The surface the binder covered was a patchwork of β-strands and loops on a cupin domain-containing protein from Alphaproteobacteria. The binder itself was a helical miniprotein of 81 residues. The structures and binding effects that follow may be plausible, but all were computed and none was measured.

The target sequence: MSAHFRATAAIVFALSASAAVAQDKGYPLKTLLSARQSVVGEPLKYPATGDARVTAAIITLAPGASTIEHEHGVPLFAYMLDGELTVDYGARGKRVYKKGDAFMEAMAVPHAGTNTGNVPVRILAVYMGADGAKNTIPTGQ

The starting binder sequence: DDEDNLNFPDDMTIFEQIDRLRKITKRQMKKYKSPAHQRILEIALDAVDELEEFAKKNDDEEASENAVMLIKGSLRTVQNS

Computed backbone of the complex, before any changes:
């Protein structure tokens, strides 16, 4: 003998998350960066020799922590995933980068990054390198 | 302090460097008790573990050396405080 259950119909209008309006060209696109120069004005140059070797990494830096002072032998794309990074470019001053910022890091200009915020810094770093080229070159240490 | 020296000999393998970084990080966790220092050292220890997992799967000295330098930066921040 089946029990009849009185269902109170609660009409829940669950609006689907609004589909983002597609661009006329079919694919949504947000350009993060298009650059010919580093943040300090150096012309960007891919390595001229060696097989390409791309290194993609997530850098985590606790509040108050600093990198060593360094250069990069290859172009470095950086995208701020979280936190507040202050980079000291020496005589060229300091810049503050926050979540959502994209930049091509200085190459032959020594620099050091410090997490000047109160949450971890997380950076997507893409070194556009090649065999025989150094991604990071310590200076002054 | 010599046992916490971050200037490693040039002939250390990546796994020797990882072992050394882990030991230095753990010693610093016992020595530097402030919450700010502990946060830096916990992230550094996690980074050492992630570097070890990367190095086990990849014969890529340039990428591993990059990670070592970043870990050293965090440890120097604590040492210089």
């Amino acid at each position: 003998m089946s029990a009849h259950f009185r269902a109170t119909a609660a009409i829940v209008f669950a609006l689907s998350a609004s589909a983002a309006v597609a661009q006329d060209k079919g694919y949504p696109l947000k350009t993060l960066l298009s650059a010919r120069q580093s943040v300090v004005g150096e012309p960007l140059k891919y390595p001229a020799t060696g097989d390409a070797r791309v290194t993609a990494a997530i850098i985590t830096l606790a509040p108050g922590a600093s990198t060593i002072e360094h250069e990069h032998g290859v172009p470095l794309f950086a995208y701020m995933l979280d936190g507040e990074l202050t980079v000291d470019y020496g005589a060229r001053g300091k810049r503050v980068y926050k979540k959502g910022d994209a930049f091509m890091e200085a190459m032959a200009v020594p620099h050091a990054g410090t997490n000047t915020g109160n949450v971890p810094v997380r950076i997507l770093a893409v070194y556009m390198g090649a065999d025989g080229a150094k991604n990071t070159i310590p200076t002054g240490q | 302090d010599d046992e916490d020296n971050l200037n490693f000999p040039d002939d250390m393998t990546i796994f020797e460097q990882i072992d050394r970084l882990r030991k230095i990080t753990k010693r610093q966790m016992k020595k530097y008790k402030s919450p700010a220092h502990q946060r830096i050292l916990e992230i550094a220890l996690d980074a050492v573990d992630e570097l070890e997992e990367f190095a086990k799967k990849n014969d890529d000295e340039e990428a591993s050396e990059n990670a070592v330098m970043l870990i050293k930066g965090s440890l120097r921040t604590v040492q210089n405080s």

The starting design had no reliably modelled position on the target. Each candidate was made by mutating the best design so far, and was then compared with it.

The first candidate changed the binder's third helix: A to L at position 63, E to K at 65 and N to H at 66. Its predicted affinity trailed that of the starting design. Neither version docked convincingly, so contacts could not explain the drop.

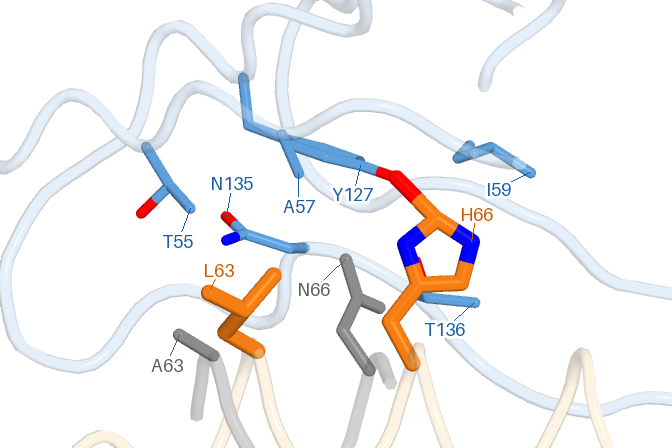
The mutations at binder positions 63 and 66 near target I59, Y127 and T136, with old side chains gray, new ones orange and target residues blue. In every panel, a dashed line is a polar contact in that particular model; the description keeps to bonds found in a majority of the models.

Next came A to G at position 63, G to A at 73 and R to N at 76: a worse binder, by prediction. Placement remained uncertain. Glycine tends to loosen a helix and alanine to steady it, so these mutations may have pulled in opposite directions.

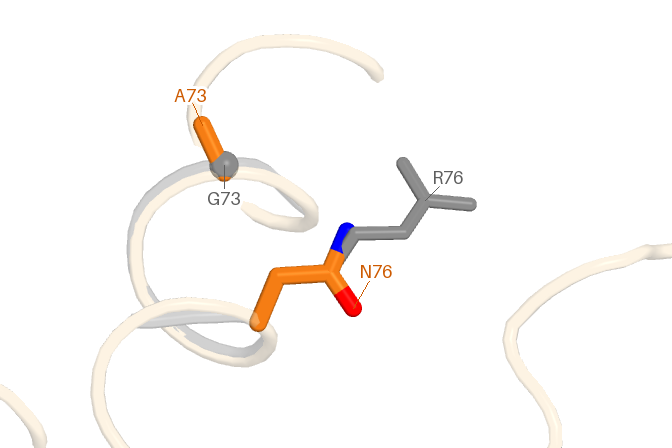
The mutations at binder positions 73 and 76, with the old binder laid onto the new pose and no target residue close enough to draw.

Versus the starting design, a candidate with R to P at position 39, E to K at 62 and E to M at 65 was predicted to bind worse. It too lacked a credible pose. Proline could have disturbed the second helix, while the third lost two negative charges.

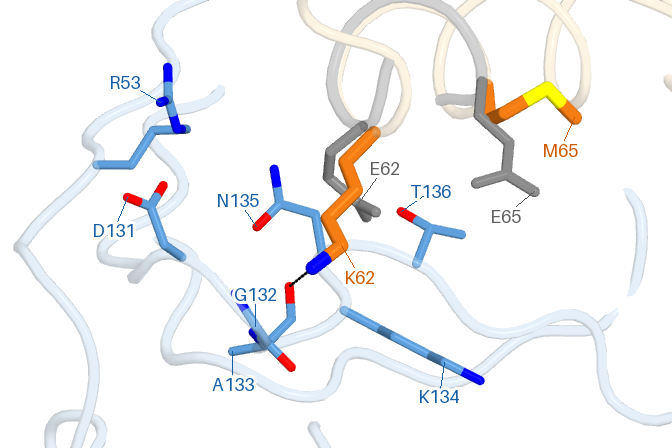
The mutations at binder positions 62 and 65 near target R53, K134 and N135.

With E to D at position 62 and S to L at 74, the modelled complex seemed more loosely bound. One mutation shortened an acid and the other added a hydrophobic group, but no dependable interface emerged to show which mattered.

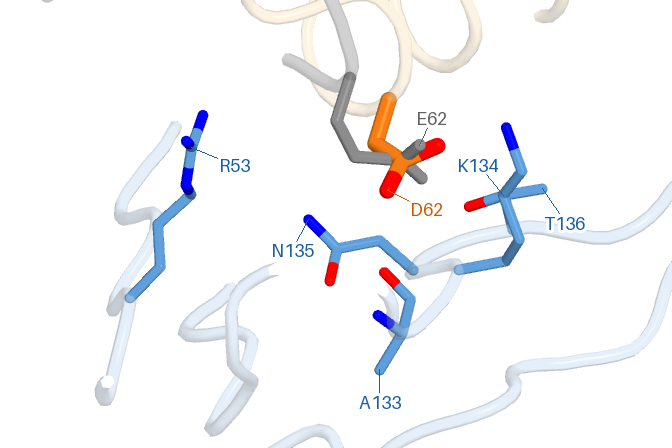
E to D at binder position 62 near target R53, K134 and N135.

In the presence of R to L at position 39, S to I at 74 and N to K at 80, predicted binding appeared diminished. The added hydrophobic side chains brought no settled pose, and the starting design remained the best design so far.

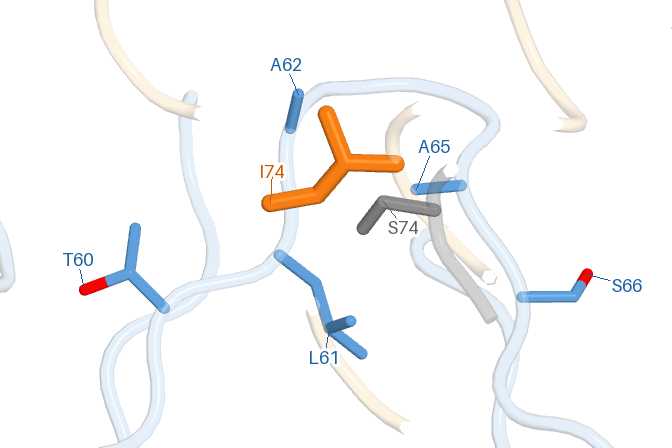
S to I at binder position 74 near target L61, A65 and S66.

Against that design, the candidate with R to E at position 39 and M to F at 69 won on predicted affinity by a wide margin. Now the binder docked convincingly. Its E39, in the second helix, rested against target P63, and its F69, in the third, lay against target I68, H70, T136 and P138. A rigid aromatic ring plausibly filled this patch better than flexible methionine, although the charge reversal at 39 may also have helped. Both mutations were carried forward.

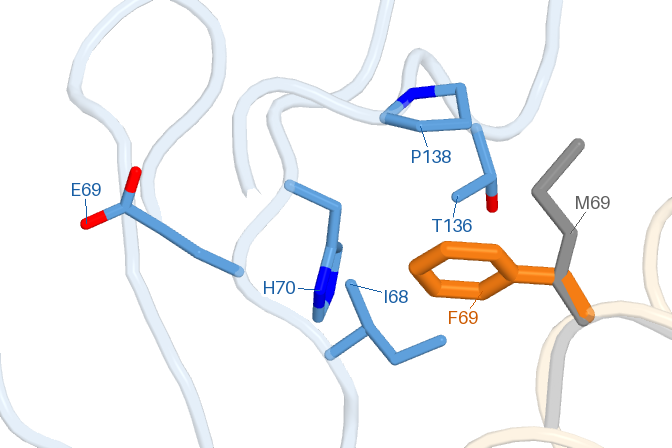
M to F at binder position 69 among target I68, H70, T136 and P138.

For the candidate with E to Y at position 62 and N to Y at 66, computed affinity fell far short of the best design so far. Binder E62 had formed a salt bridge with target K134 and a hydrogen bond to the backbone of N135, while binder N66 had hydrogen-bonded to target Y127 and T136. With two bulky rings a helical turn apart, the pose became unreliable, perhaps through crowding as well as lost polar bonds.

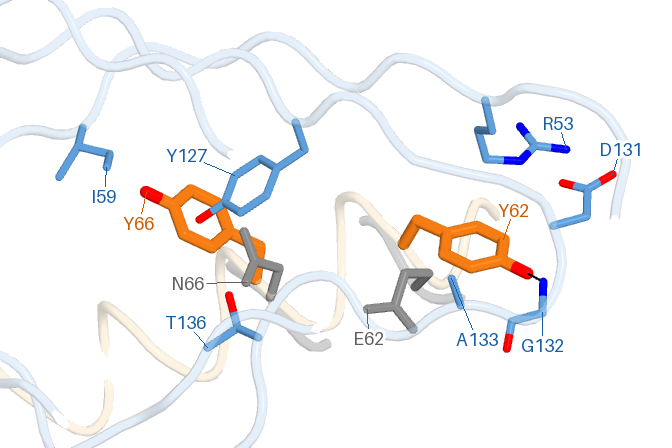
Tyrosines at binder positions 62 and 66 near target R53, I59, Y127 and T136.

Then came I to W at position 40 and R to K at 76: a far worse binder in the prediction. Binder I40 had nestled against target A62 and A65. Binder R76 had leaned on target I68 and Q141, hydrogen-bonding to the latter's backbone. The defined pose disappeared. Tryptophan may have been too large for the alanine loop, and lysine lacks arginine's broad hydrogen-bonding head.

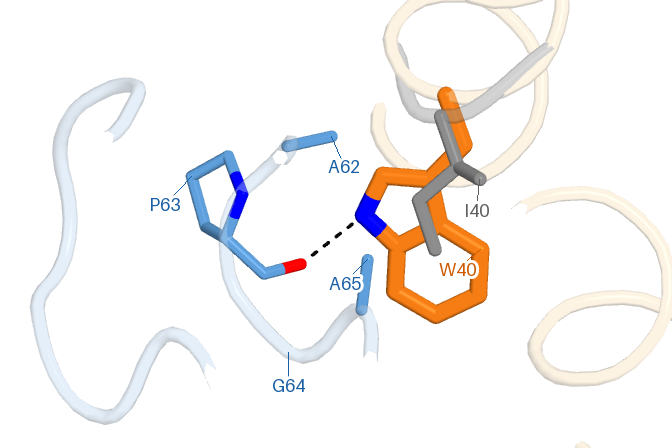
I to W at binder position 40 beside target A62, P63, G64 and A65.

Compared with the best design so far, N to Y at position 66 with R to N at 76 was expected to bind much worse. The new tyrosine touched target I59, Y127 and T136 and kept the hydrogen bond to Y127, though not the one to T136. The short asparagine at 76 lost hold of target I68 and Q141. Extra packing at one position evidently did not ensure a better interface.

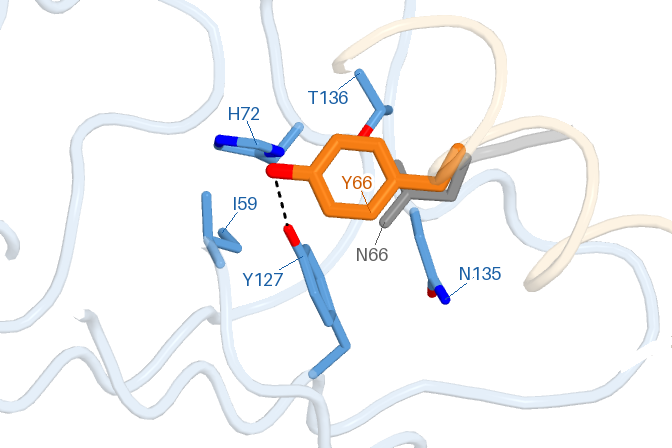
N to Y at binder position 66 near target I59, Y127 and T136.

With H to N at position 37, I to Y at 43 and L to I at 70, the modelled complex seemed more tightly bound. Binder position 37 had no lasting target contact either way. Y43 met target T60, A62 and P120, as isoleucine had, and I70 met target I59, as leucine had. A ring can lie well against proline, but with the partners unchanged, the contacts did not reveal the source of the gain. All three mutations entered the best design so far.

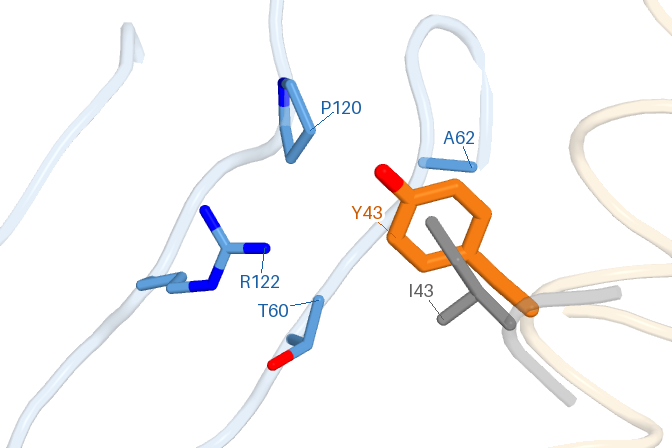
I to Y at binder position 43 near target T60, A62 and P120.

In the presence of F to A at position 15, E to Q at 65 and S to A at 74, predicted binding appeared essentially unaffected. Binder position 15 had no steady target partner. S74 had grazed target L61, A65 and S66, and alanine grazed only S66. Binder positions 65 and 62 both lost their salt bridges to target K134, which suggested that these bridges were dispensable or that their loss was offset. The mutations were not kept.

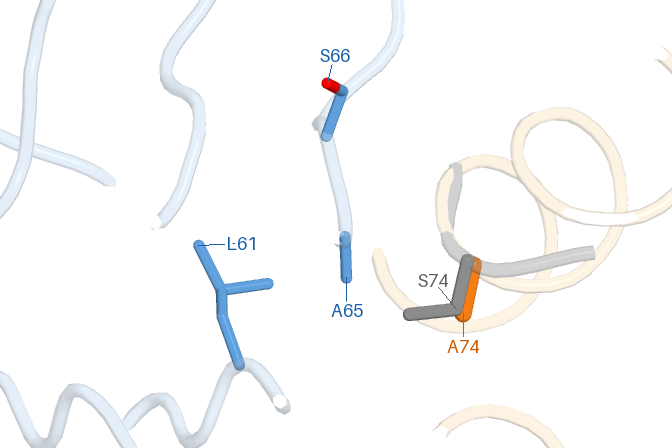
S to A at binder position 74 near target L61, A65 and S66.

Against the best design so far, the candidate with N to E at position 7 and F to T at 69 lost heavily on predicted affinity. Binder N7, in a loop, gave up only a glancing contact with target Q141. Threonine at 69, however, reached just T136, leaving target I68, H70 and P138 behind. Binder S74 gained a backbone-to-backbone hydrogen bond with target S66, and binder E65 lost its salt bridge. The missing ring seemed the likeliest cause.

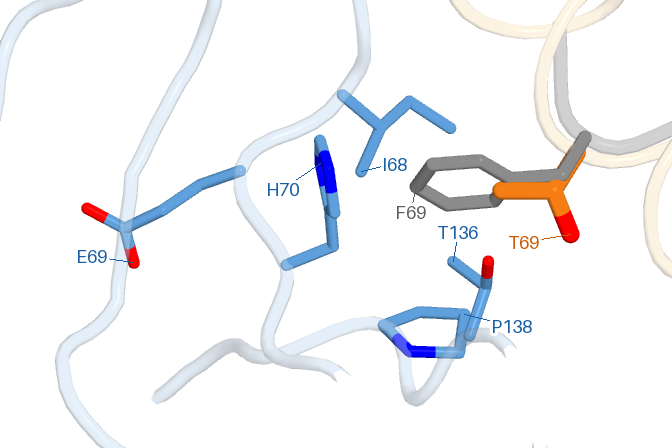
F to T at binder position 69 among target I68, H70, T136 and P138.

The predicted affinity conferred by E to W at position 39 and E to Y at 62 trailed that of the best design so far. Tryptophan spread from target P63 onto A62 and P120. Tyrosine stayed against target R53, but traded the K134 salt bridge and the N135 backbone bond for a bond to the backbone of G132. An uncharged ring may have suited this basic corner less well than glutamate.

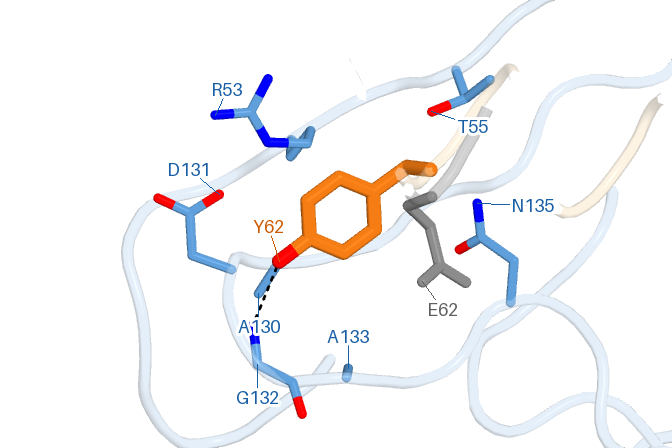
E to Y at binder position 62 near target R53, G132 and N135.

Another candidate combined E to D at position 39, E to D at 65 and T to H at 77: a much worse binder, as computed. Binder T77 had sat against target A65 and hydrogen-bonded to the backbone of S66, a fit that histidine might not reproduce. The shorter acids might also have failed to reach target P63 and K134. With no trustworthy pose left, these explanations could not be separated.

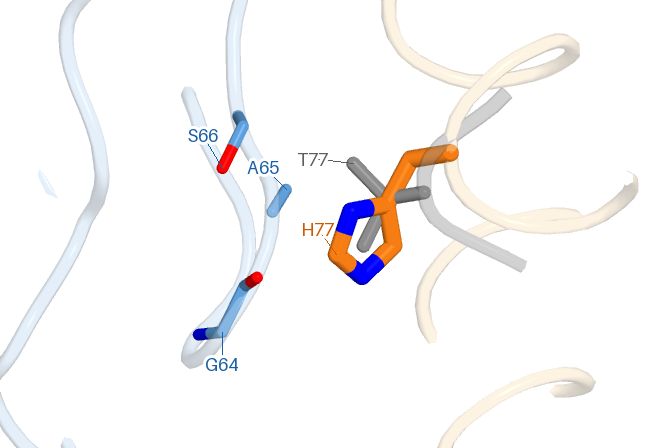
T to H at binder position 77 beside target G64, A65 and S66.

Versus the best design so far, E to A at position 62 with E to R at 65 was predicted to bind worse. Neither new side chain held on to the target, so the contacts with its R53, K134 and N135 vanished from these positions. Since losing the salt bridges had earlier been tolerated, the cost more plausibly came from the other contacts of binder E62, or from placing arginine near a basic surface.

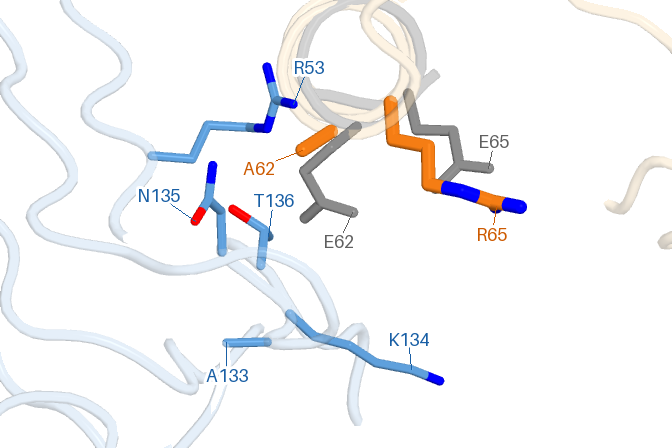
The mutations at binder positions 62 and 65 near target R53, K134 and N135.

With I to L at position 40, F to Y at 69 and T to Y at 77, the modelled complex seemed far more loosely bound. All three binder positions had been in contact, 40 and 77 with the loop around target A65, and 69 with the patch around target I68. The docking became uncertain. Altered branching, an added hydroxyl or a ring replacing threonine could each have spoiled a close fit.

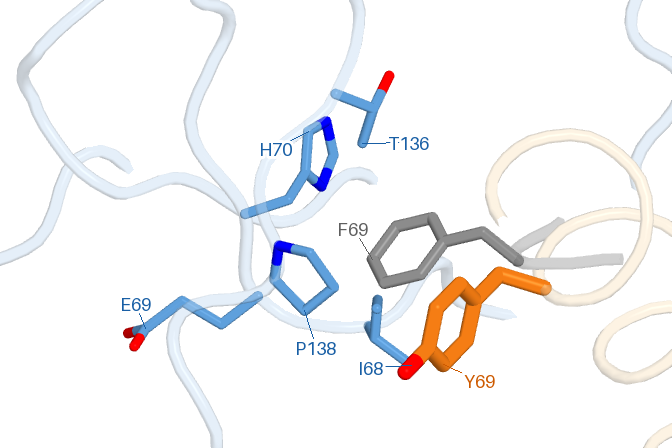
F to Y at binder position 69 among target I68, H70, T136 and P138.

In the presence of E to R at position 39, F to R at 69 and R to Y at 76, predicted binding appeared greatly diminished. The former contacts, including those with target P63 and I68, gave way to an unresolved pose. A charge on the largely nonpolar patch that had held binder F69 was a plausible culprit, though not an isolated one.

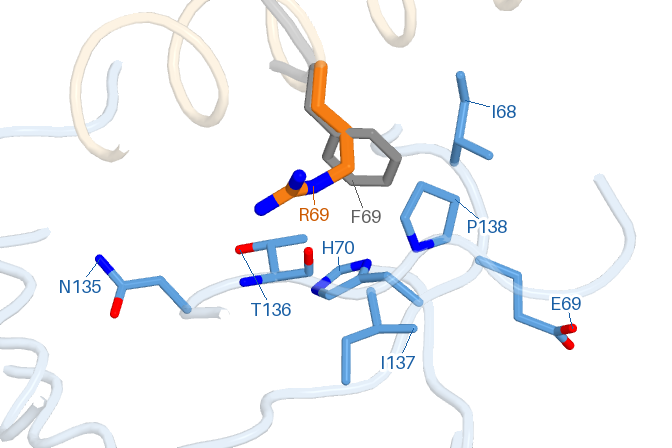
F to R at binder position 69 near target I68, H70, T136 and P138, with the variant laid onto the earlier design's pose.

Against the best design so far, the candidate with I to W at position 40 and G to S at 73 lost by a large margin on computed affinity. Binder G73 had skimmed target S66, T67 and I68, where even serine might have lacked room. As in the earlier candidate with tryptophan at 40, no reliable pose survived, consistent with crowding at target A62 and A65.

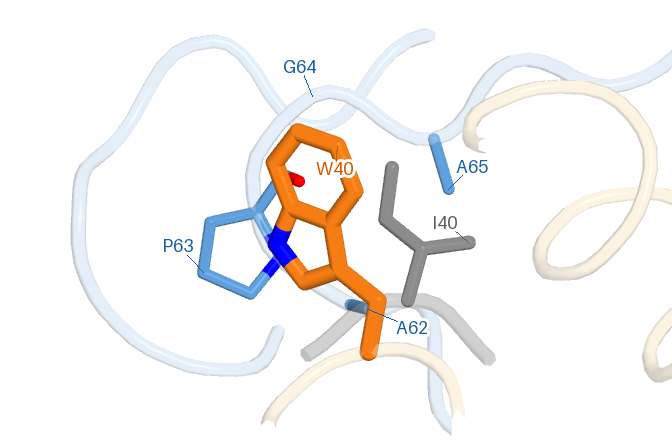
I to W at binder position 40 near target A62 and A65.

The predicted affinity conferred by A to G at position 47 and N to D at 66 exceeded that of the best design so far. Binder position 47 made no persistent target contact before or after. At 66, asparagine's hydrogen bond to target T136 gave way to aspartate touching and hydrogen-bonding to target N135. A negative charge may have suited the neighbourhood of target K134, although an indirect effect of the glycine could not be excluded. Both mutations were kept.

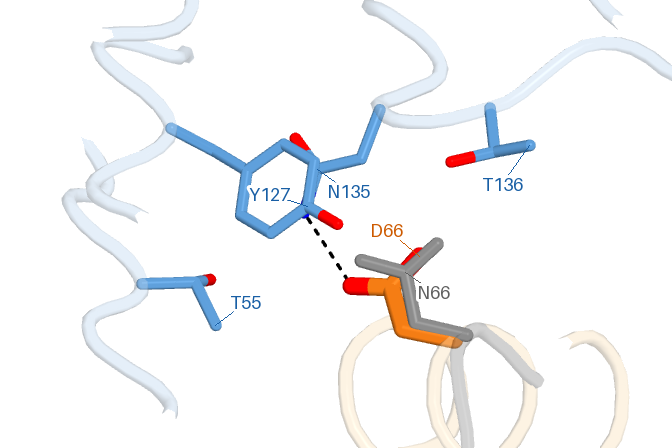
N to D at binder position 66 near target Y127, N135 and T136.

That candidate was the best overall, with a confidently modelled interface and far better predicted binding than the start. It differed from the start by N37, E39, Y43, G47, D66, F69 and I70.

Its sequence: DDEDNLNFPDDMTIFEQIDRLRKITKRQMKKYKSPANQEILEYALDGVDELEEFAKKNDDEEASEDAVFIIKGSLRTVQNS

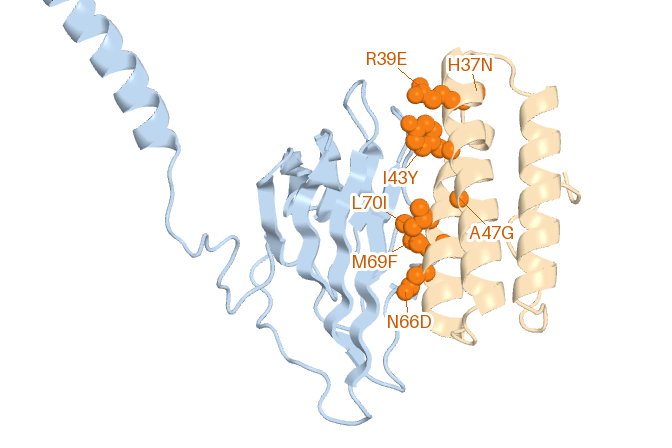
The whole final complex, with the target pale blue, the binder pale orange and the side chains that differ from the start as orange spheres.

So what did this target want? Because mutations came in groups, each preference was an inference. Most clearly, the predictions favored phenylalanine at binder position 69, against target I68, H70, T136 and P138. They favored isoleucine at 70 against target I59 and, from the second helix, glutamate at 39 on target P63, isoleucine at 40 on A62 and A65, and tyrosine at 43 on T60, A62 and P120.

Around that packing, they favored acids: binder D60 paired with target R53, binder E62 with target K134 and the N135 backbone, and binder D66 with target N135. Arginine at 76 and threonine at 77 supplied hydrogen bonds to the backbones of target Q141 and S66. The predictions went against candidates that replaced F69 or R76, put tyrosine at 62 or 66, made position 62 or 65 positive, or added bulk at binder positions 40, 73 and 77, beside the target's loop.